Notes on a minibinder for a tetratricopeptide repeat protein

An arginine on a loop of this target, a tetratricopeptide repeat protein from Coprobacillaceae, stands beside a stretch of aromatic and aliphatic side chains. A 63-residue minibinder lies across this site with two helices and a short N-terminal loop. All structures and binding outcomes here are computed, and none is measured.

Target sequence: MEADKNHLMDNDIFNFIDKALRDGYYSIKDPWASYYLGCLYYFERFNNVNYEKAFNYFSKEKHIGPSTVLLGECYFYGRGTEQNFEKAFFCLIQSALTDNSARSLYLLGDMYLNGYYVDKDIPEANDLYFHALEVADEEESSSETKAEIYERLGKVYLLRPKTLKHCTLLLRLSI

Starting binder sequence: MSFDPYKTADQGFDIVDDFADQFRALKKDPDATDEDVQDAKEDFIEAVAELSEFLSKLQKKLQ

Backbone model:
Amino acid sequence: MEADKNHLMDNDIFNFIDKALRDGYYSIKDPWASYYLGCLYYFERFNNVNYEKAFNYFSKEKHIGPSTVLLGECYFYGRGTEQNFEKAFFCLIQSALTDNSARSLYLLGDMYLNGYYVDKDIPEANDLYFHALEVADEEESSSETKAEIYERLGKVYLLRPKTLKHCTLLLRLSI
Amino acid sequence: MSFDPYKTADQGFDIVDDFADQFRALKKDPDATDEDVQDAKEDFIEAVAELSEFLSKLQKKLQ
């Protein structure tokens, strides 16, 4: 099947890419290389998932915005590290403040919705989800990111008393 | 302005896929030289450096 072939990578090609990025980080001092290396092991694109390596690479440079978002995910879900909602919260807050990330905003919403590390606060979760949607529309986020936000907005809607405001939410969910 | 780390990861993955396609084509070409392979590797390194420069500018703008 051609789809599987399109995502397969020969070991020698992968080894060159891994080495080139490591040389970029350690020899050329390109701090973005740690983010790229983390991504090679975090995402399933090339069938090389290793969350422990990904976590370690995302941790190497504290000032790479996208790495901070993905570190927050690692702590939130326990990927490559022990699940830790306190560390997830601080990563996600930093990311929301410095790079206005839709993913950080909706994961913060999850923390308030469920009371992870913070006191449960459904109105705050709802505000964070709507803020995440606004950001995701402006940055043209992936359809996966938008679907995650709409799913969460639907969950919050089901927790609220039925009002005229619920009709507006239902209209947005039809997207 | 903001950016989605999943979307920026895909931009890097597109550079990787382009290199992999070039490398596979060179392996199949009986006329390809070692210099042709080295040129493809250098093009990959340059593309990654350009992405790093773009991402650095974007991050400064967001801060």
């Amino acid at each position: 099947m051609e789809a599987d072939k399109n995502h397969l990578m020969d070991n020698d090609i992968f080894n060159f890419i891994d080495k080139a990025l490591r040389d970029g980080y350690y020899s050329i001092k390109d701090p973005w290389a740690s983010y790229y290396l983390g991504c090679l092991y975090y995402f399933e694109r090339f069938n090389n998932v290793n969350y422990e390596k990904a976590f370690n690479y995302f941790s190497k440079e504290k000032h790479i915005g996208p790495s901070t978002v993905l570190l927050g995910e690692c702590y939130f879900y326990g990927r490559g590290t022990e699940q830790n909602f306190e560390k997830a919260f601080f990563c996600l807050i930093q990311s929301a403040l410095t790079d206005n990330s839709a993913r950080s905003l909706y994961l913060l919403g999850d923390m308030y919705l469920n009371g992870y590390y913070v006191d449960k606060d459904i109105p705050e979760a709802n505000d964070l989800y709507f803020h995440a949607l606004e950001v995701a529309d402006e940055e043209e986020s992936s359809s996966e990111t938008k679907a995650e936000i709409y799913e969460r907005l639907g969950k919050v809607y089901l927790l609220r008393p039925k009002t005229l405001k619920h009709c507006t939410l239902l209209l947005r969910l039809s997207i | 302005m903001s950016f989605d780390p999943y979307k920026t990861a895909d931009q890097g993955f597109d550079i990787v896929d382009d290199f992999a396609d070039q490398f596979r084509a060179l392996k199949k070409d009986p006329d390809a030289t070692d210099e042709d392979v080295q040129d493809a590797k250098e093009d990959f390194i340059e593309a990654v450096a350009e992405l790093s420069e773009f991402l650095s500018k974007l991050q400064k703008k967001l801060q």

Each candidate is made from the working design, the best so far, and replaces it only when predicted to bind better.

1. The variant with isoleucine in place of the binder's Phe23 and leucine in place of Val48 is predicted to be better able to bind. Ile23, on the first helix, keeps the contact with target Ile13. On the second helix, Val48 rested against target Tyr36, whereas the longer Leu48 reaches target Leu21. Both suit a nonpolar surface, though their contributions cannot be separated. Both enter the working design.

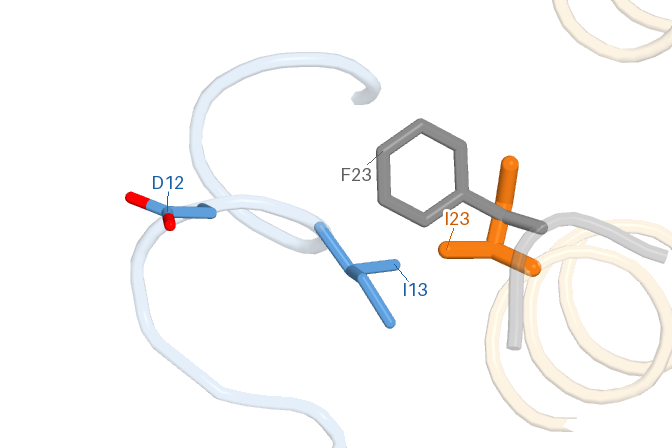
Isoleucine in place of binder Phe23, near target Asp12 and Ile13, with the old side chain gray, the new one orange and target residues blue, as in all close-ups. Throughout, dashed lines are the polar contacts of just the one model drawn; a bond that most other predictions lack is treated as absent in the text.

2. Substituting asparagine in place of binder Thr8 and glutamate in place of Lys60 reduces predicted affinity. Thr8, on the first helix, lay against target Tyr35 and Pro66 and made a backbone hydrogen bond to Tyr36. Asn8 keeps only Tyr35. Position 60 has no lasting contact in either form, so poorer packing at position 8 is a plausible but unisolated cause. Neither is kept.

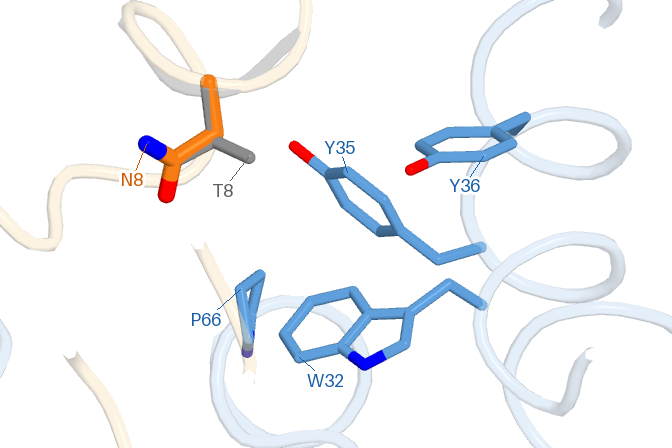
Asparagine in place of binder Thr8, with target Trp32, Tyr35, Tyr36 and Pro66.

3. With aspartate in place of binder Gly12 and glutamate in place of Asp17, the model shows a large loss in affinity. Both sit on the first helix. Asp12 packs and hydrogen-bonds with target Tyr36, which glycine only grazed. Glu17 retains the salt bridge to target Arg45 and touches Ile13, but comes close to the target's negatively charged Asp10. The binder shifts, and repulsion or the cost of burying a carboxylate may be responsible. The pair is dropped.

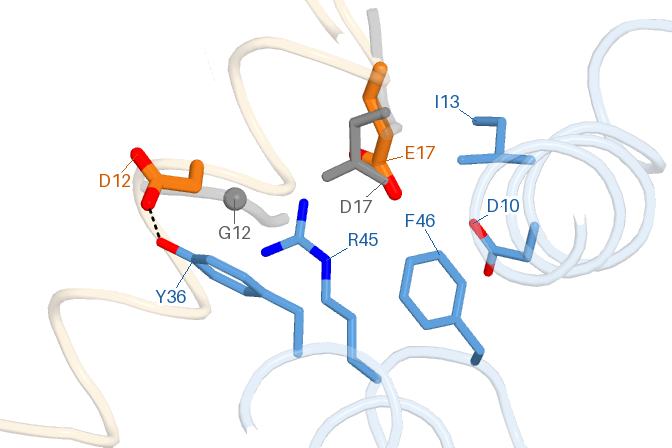
Aspartate in place of binder Gly12 and glutamate in place of Asp17, with target Asp10, Ile13, Tyr36, Arg45 and Phe46.

4. Serine in place of binder Val16 seems, by prediction, to leave affinity intact. Valine on the first helix packed against target Ile17 and Phe46, while the small, polar serine only brushes Ile17. The contacts do not explain why this costs so little. Valine stays.

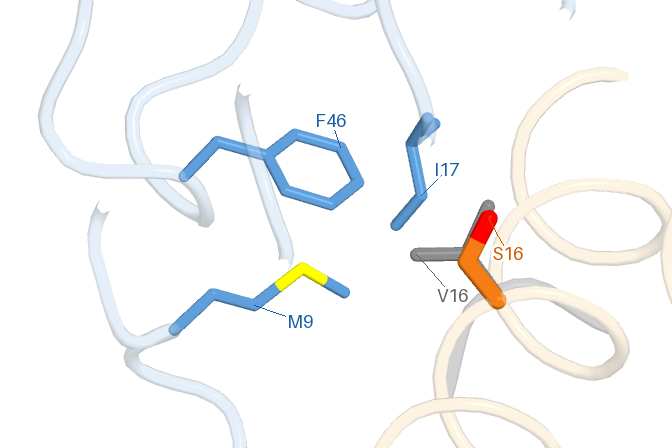
Serine in place of binder Val16, with target Met9, Ile17 and Phe46.

5. For valine in place of both binder Phe19 and Ile23, with isoleucine in place of Leu55, the predicted binding outlook is negative. The Phe19 ring spanned target Ile13, Phe16 and Ile17, and Val19 holds none of them. Val23 touches target Met9 as well as Ile13, and Ile55 keeps Trp32 and Tyr36. The binder also moves. Losing the ring is the likeliest cause, although it is not tested alone. None is retained.

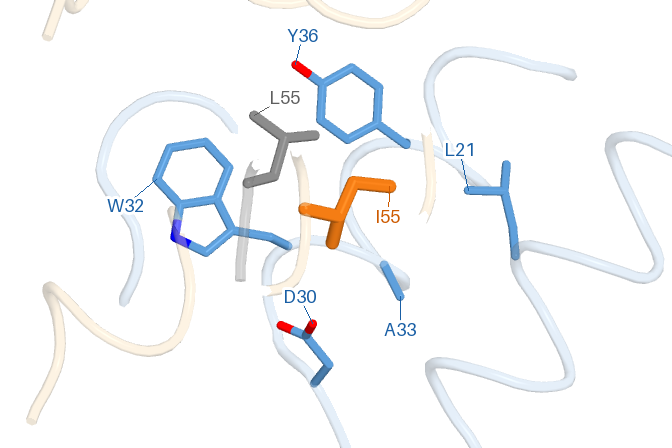
Isoleucine in place of binder Leu55, the old binder laid onto the new pose, with target Leu21, Asp30, Trp32, Ala33 and Tyr36.

6. The variant with alanine in place of binder Asp14 is expected to be less able to bind. Asp14, on the first helix, formed a salt bridge with target Arg45, and alanine makes no stable contact. Negative charge near this arginine appears useful even with other binder aspartates nearby. Asp14 remains.

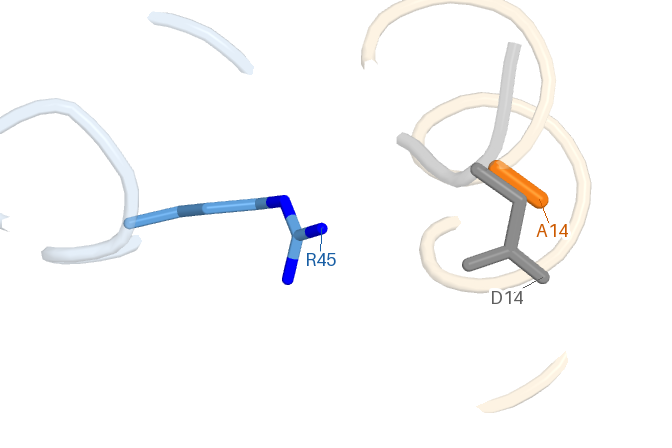
Alanine in place of binder Asp14, with target Arg45.

7. Introducing isoleucine in place of binder Ala9 and phenylalanine in place of Arg24 sharply reduces predicted affinity. The model finds no reliable binding arrangement, so new contacts cannot be read. Ala9 sat against target Cys39 and Phe43, with a backbone hydrogen bond to Tyr35, while Arg24 only skimmed target Met9 and Ile13. A branched side chain may not fit at position 9, but either substitution could contribute. Both are discarded.

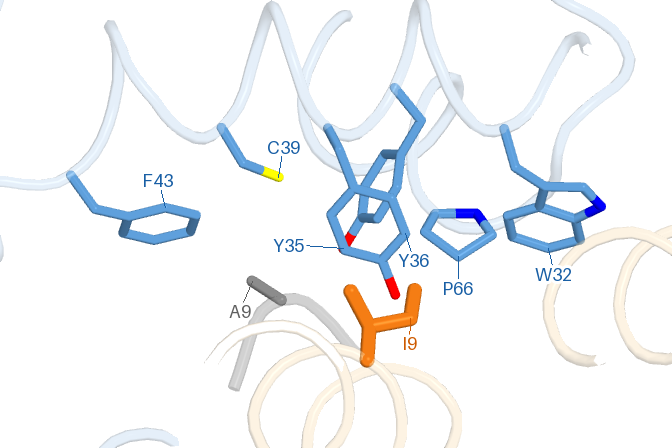
Isoleucine in place of binder Ala9, laid onto the earlier design's pose, with target Trp32, Tyr35, Tyr36, Cys39, Phe43 and Pro66.

8. With leucine in place of binder Asp17, computed affinity falls far below that of the working design. The salt bridge to target Arg45 disappears, and leucine touches target Lys5 instead. This single substitution shows that position 17 matters. Since the glutamate candidate also fared badly, the site may need aspartate's short reach as well as its charge. Asp17 stays.

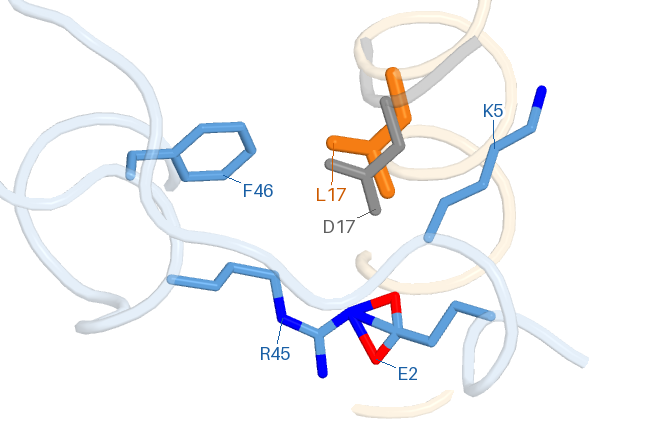
Leucine in place of binder Asp17, with target Glu2, Lys5, Arg45 and Phe46.

9. Isoleucine in place of binder Phe3 appears to leave modelled affinity about the same. In the N-terminal loop, phenylalanine touched target Trp32 and Pro66, and isoleucine keeps only Pro66. An aromatic ring seems dispensable here. The substitution is not adopted.

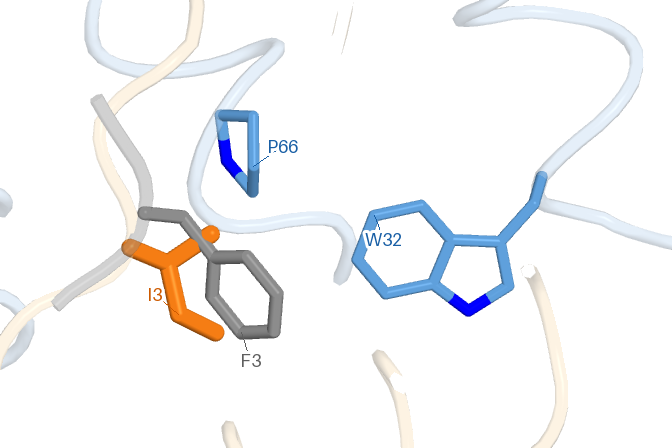
Isoleucine in place of binder Phe3, with target Trp32 and Pro66.

10. For phenylalanine in place of binder Asp17 and methionine in place of Leu51, the predicted outlook is strongly negative. No dependable placement on the target emerges. Asp17 had paired with target Arg45, and Leu51, on the second helix, lay against target Tyr36. The result fits the earlier losses at position 17, though methionine's share is unknown. Neither is carried forward.

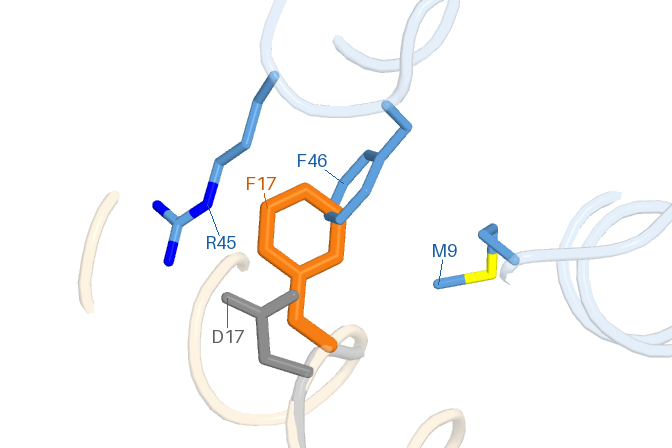
Phenylalanine in place of binder Asp17, laid onto the earlier design's pose, with target Met9, Arg45 and Phe46.

11. The variant with leucine in place of binder Phe3, isoleucine in place of Val16 and lysine in place of Ala20 is predicted to bind better. Leu3 keeps target Pro66 and gives up Trp32. Ile16 still meets target Ile17 and Phe46, and Lys20, on the first helix, still meets Ile13. Larger side chains at 16 and 20 may cover the surface more fully, but the contacts offer no clear explanation. All three join the working design.

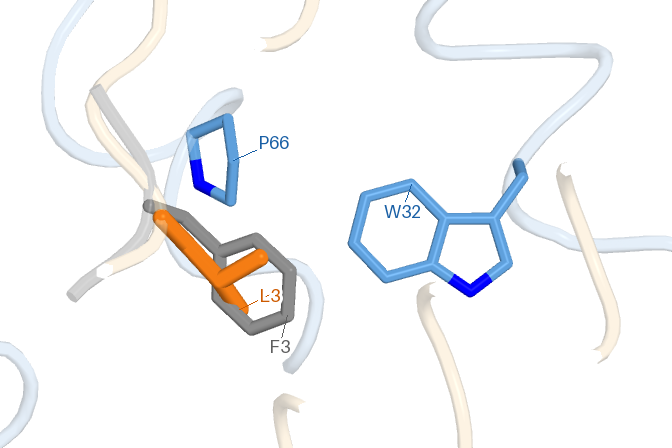
Leucine in place of binder Phe3, with target Trp32 and Pro66.

12. Substituting phenylalanine in place of binder Tyr6 and tryptophan in place of Arg24 lowers expected affinity. Tyr6, early in the first helix, packed against target Phe43, Leu70, Glu73 and Arg103 and hydrogen-bonded to Glu73. Phe6 keeps Phe43 and Arg103 and adds Glu144, but has no hydroxyl to offer. Trp24 meets target His7, where arginine had grazed Met9 and Asp10. Lost polar character at either position could matter. Both are set aside.

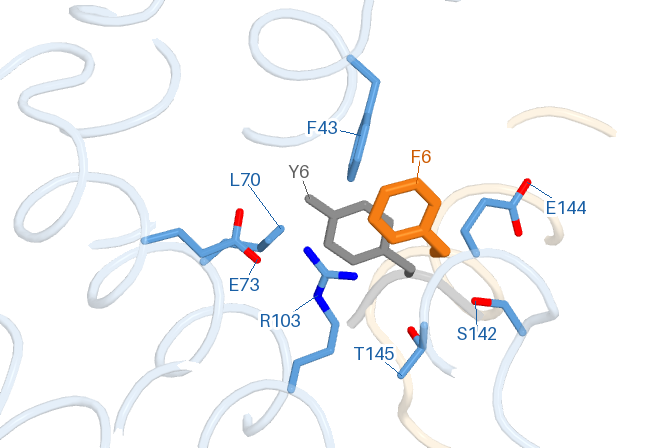
Phenylalanine in place of binder Tyr6, with target Phe43, Leu70, Glu73, Arg103, Ser142, Glu144 and Thr145.

13. With leucine in place of binder Gly12, the model shows a gain in affinity over the working design. Leucine packs against target Tyr36, which glycine hardly reached. Aspartate also reached this ring, so the benefit plausibly comes from filling the gap with a nonpolar group, and perhaps from a steadier helix. Elsewhere, binder Asp4 gains hydrogen bonds to target Ser142 and Thr145, while binder Tyr6 loses packing against Leu70 and Glu73. Leu12 is carried forward.

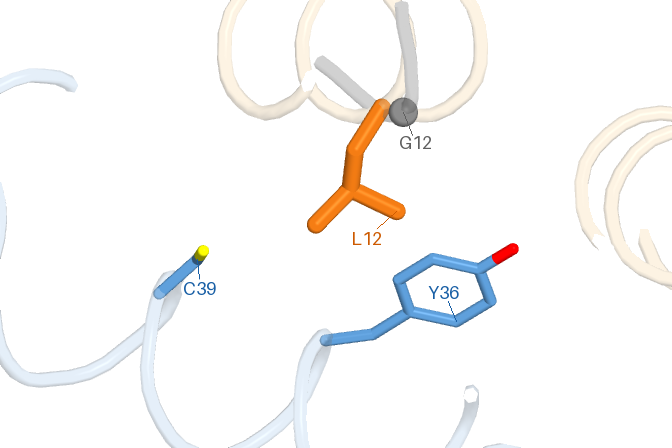
Leucine in place of binder Gly12, with target Tyr36 and Cys39.

14. Leucine in place of binder Met1 seems to leave predicted affinity unchanged. Either residue only brushes target Glu139 from the tip of the N-terminal loop, which probably leaves little to gain or lose. Met1 is retained.

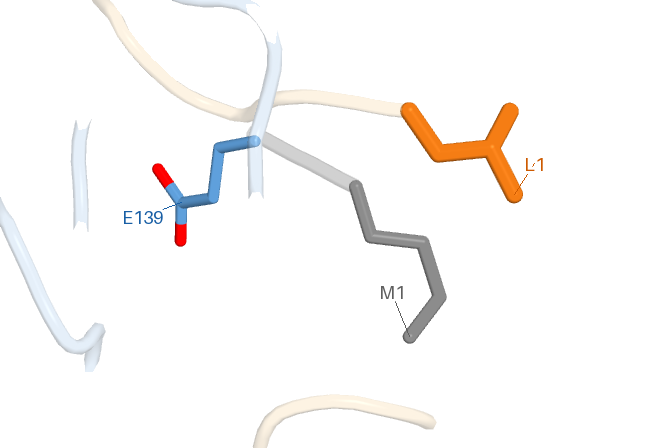
Leucine in place of binder Met1, with target Glu139.

15. For arginine in place of binder Asp4, the computed binding outlook is unfavorable. Aspartate, in the N-terminal loop, lay against target Ser141 and hydrogen-bonded to Ser142 and Thr145. Arginine instead forms a salt bridge with target Glu139, touches Ser101 and bonds to the Asn100 backbone. Matching the local negative charge apparently does not repay the loss of the short side chain's hydrogen bonds. Asp4 stays.

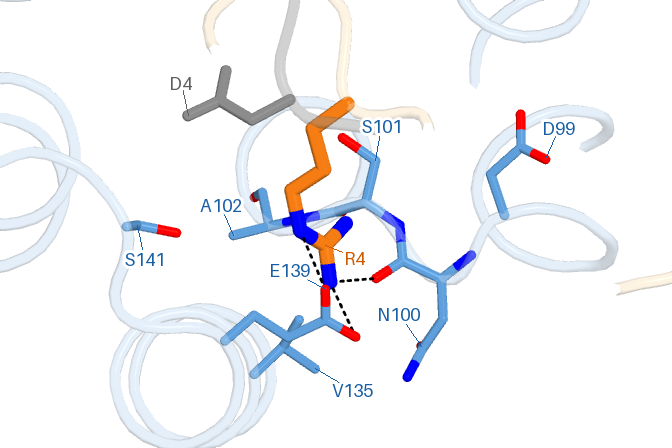
Arginine in place of binder Asp4, with target Asn100, Ser101, Glu139 and Ser141 among the residues drawn.

16. The variant with leucine in place of binder Arg24 and glutamate in place of Gln59 is predicted to bind less well. In the current working design, Arg24 pairs with target Asp10 and bonds to the Leu8 backbone, and leucine does neither. Gln59, late in the second helix, touched target Trp32 and bonded to the backbone of His63 and Gly65. Glutamate keeps only Gly65, possibly because it lacks the amide's hydrogen-bond donor. Either loss could explain the result, and neither substitution is kept.

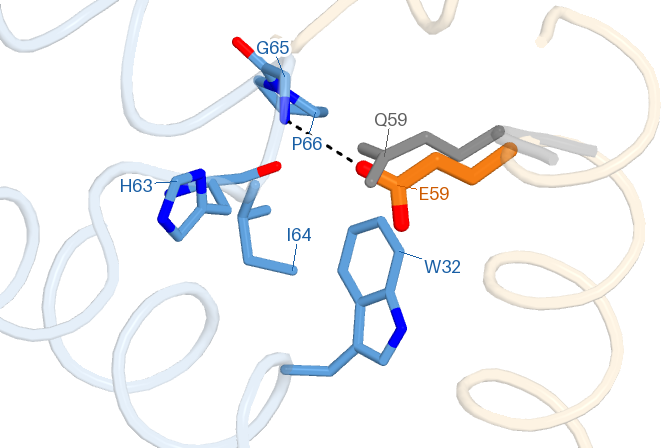
Glutamate in place of binder Gln59, with target Trp32, His63, Ile64, Gly65 and Pro66.

17. Substituting alanine in place of binder Leu62 is about neutral for predicted affinity. Leucine, at the end of the second helix, only grazed target Thr98, and alanine lightly touches Thr98 and Asp99. The position appears peripheral. Leu62 remains.

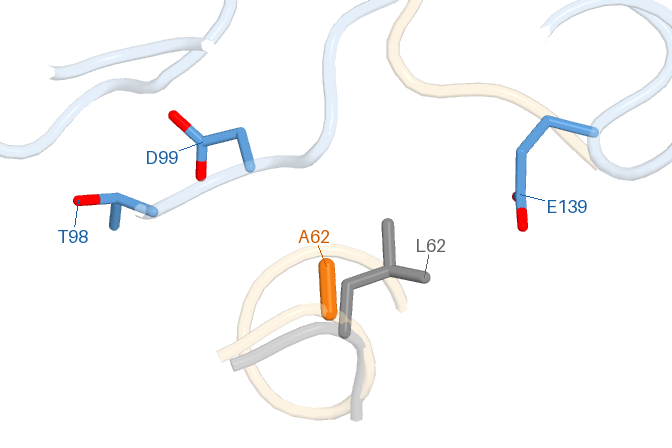
Alanine in place of binder Leu62, with target Thr98, Asp99 and Glu139.

18. With arginine in place of binder Asp4, leucine in place of Asp10 and valine in place of Leu55, the model shows a large loss in affinity. Arg4 gives up aspartate's hydrogen bonds and finds no steady partner. Leu10, on the first helix, loses the salt bridge to target Arg45, and Val55 keeps target Trp32 but not Tyr36. The binder shifts, and its Leu3 and Pro5 leave target Pro66. Arg4 was unfavorable alone, and the other substitutions probably add to that. None is adopted.

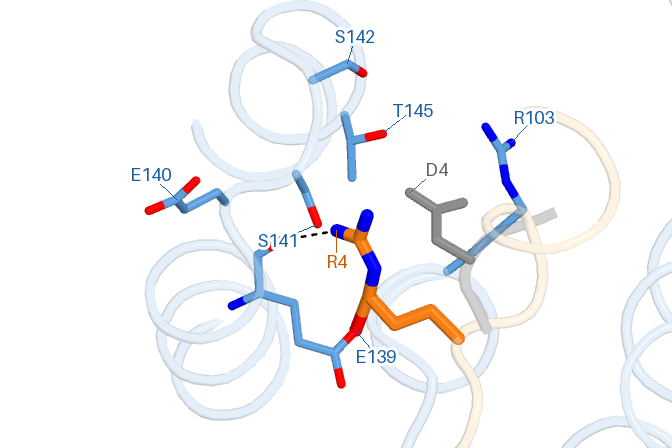
Arginine in place of binder Asp4, with target Arg103, Glu139, Glu140, Ser141, Ser142 and Thr145.

The best design overall is candidate 13, carrying Leu3, Leu12, Ile16, Lys20, Ile23 and Leu48. It is predicted to bind far better than the starting binder, and its interface is modelled with confidence.

Final binder sequence: MSLDPYKTADQLFDIIDDFKDQIRALKKDPDATDEDVQDAKEDFIEALAELSEFLSKLQKKLQ

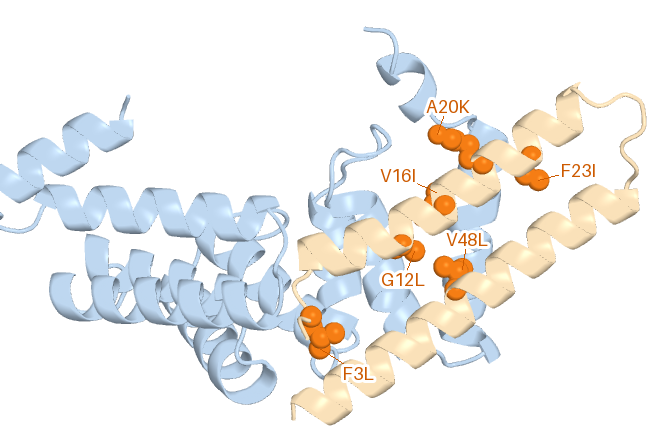
The whole final complex, with the target pale blue, the binder pale orange and side chains that differ from the start as orange spheres.

For this target, the predictions favor aspartates facing Arg45. Binder Asp17 and Asp14 each have support from a single substitution, while binder Asp10 is changed only in combination. Binder Asp4 suits the target's Ser142 and Thr145 better than arginine suits the acidic residues nearby.

The predictions also favor nonpolar cover along the target's helices. Binder Leu12, Leu48, Leu51 and Leu55 gather around target Tyr36, with the clearest evidence for Leu12. Binder Phe19 spans target Ile13, Phe16 and Ile17, with Ile16 and Ile23 alongside. Binder Pro5, Phe13 and Phe44 add packing but are untested. Combined substitutions tentatively support a small residue at binder position 9 and hydrogen-bonding side chains at Tyr6, Thr8, Arg24 and Gln59. Binder positions 1, 3, 16 and 62 tolerate the single changes tried.

The changes to avoid, as modelled, are removing the aspartates near target Arg45 and reversing the charge at binder position 4. Less certainly, the predictions disfavor lengthening Asp17, placing an acid at position 12, shrinking Phe19 and crowding Ala9.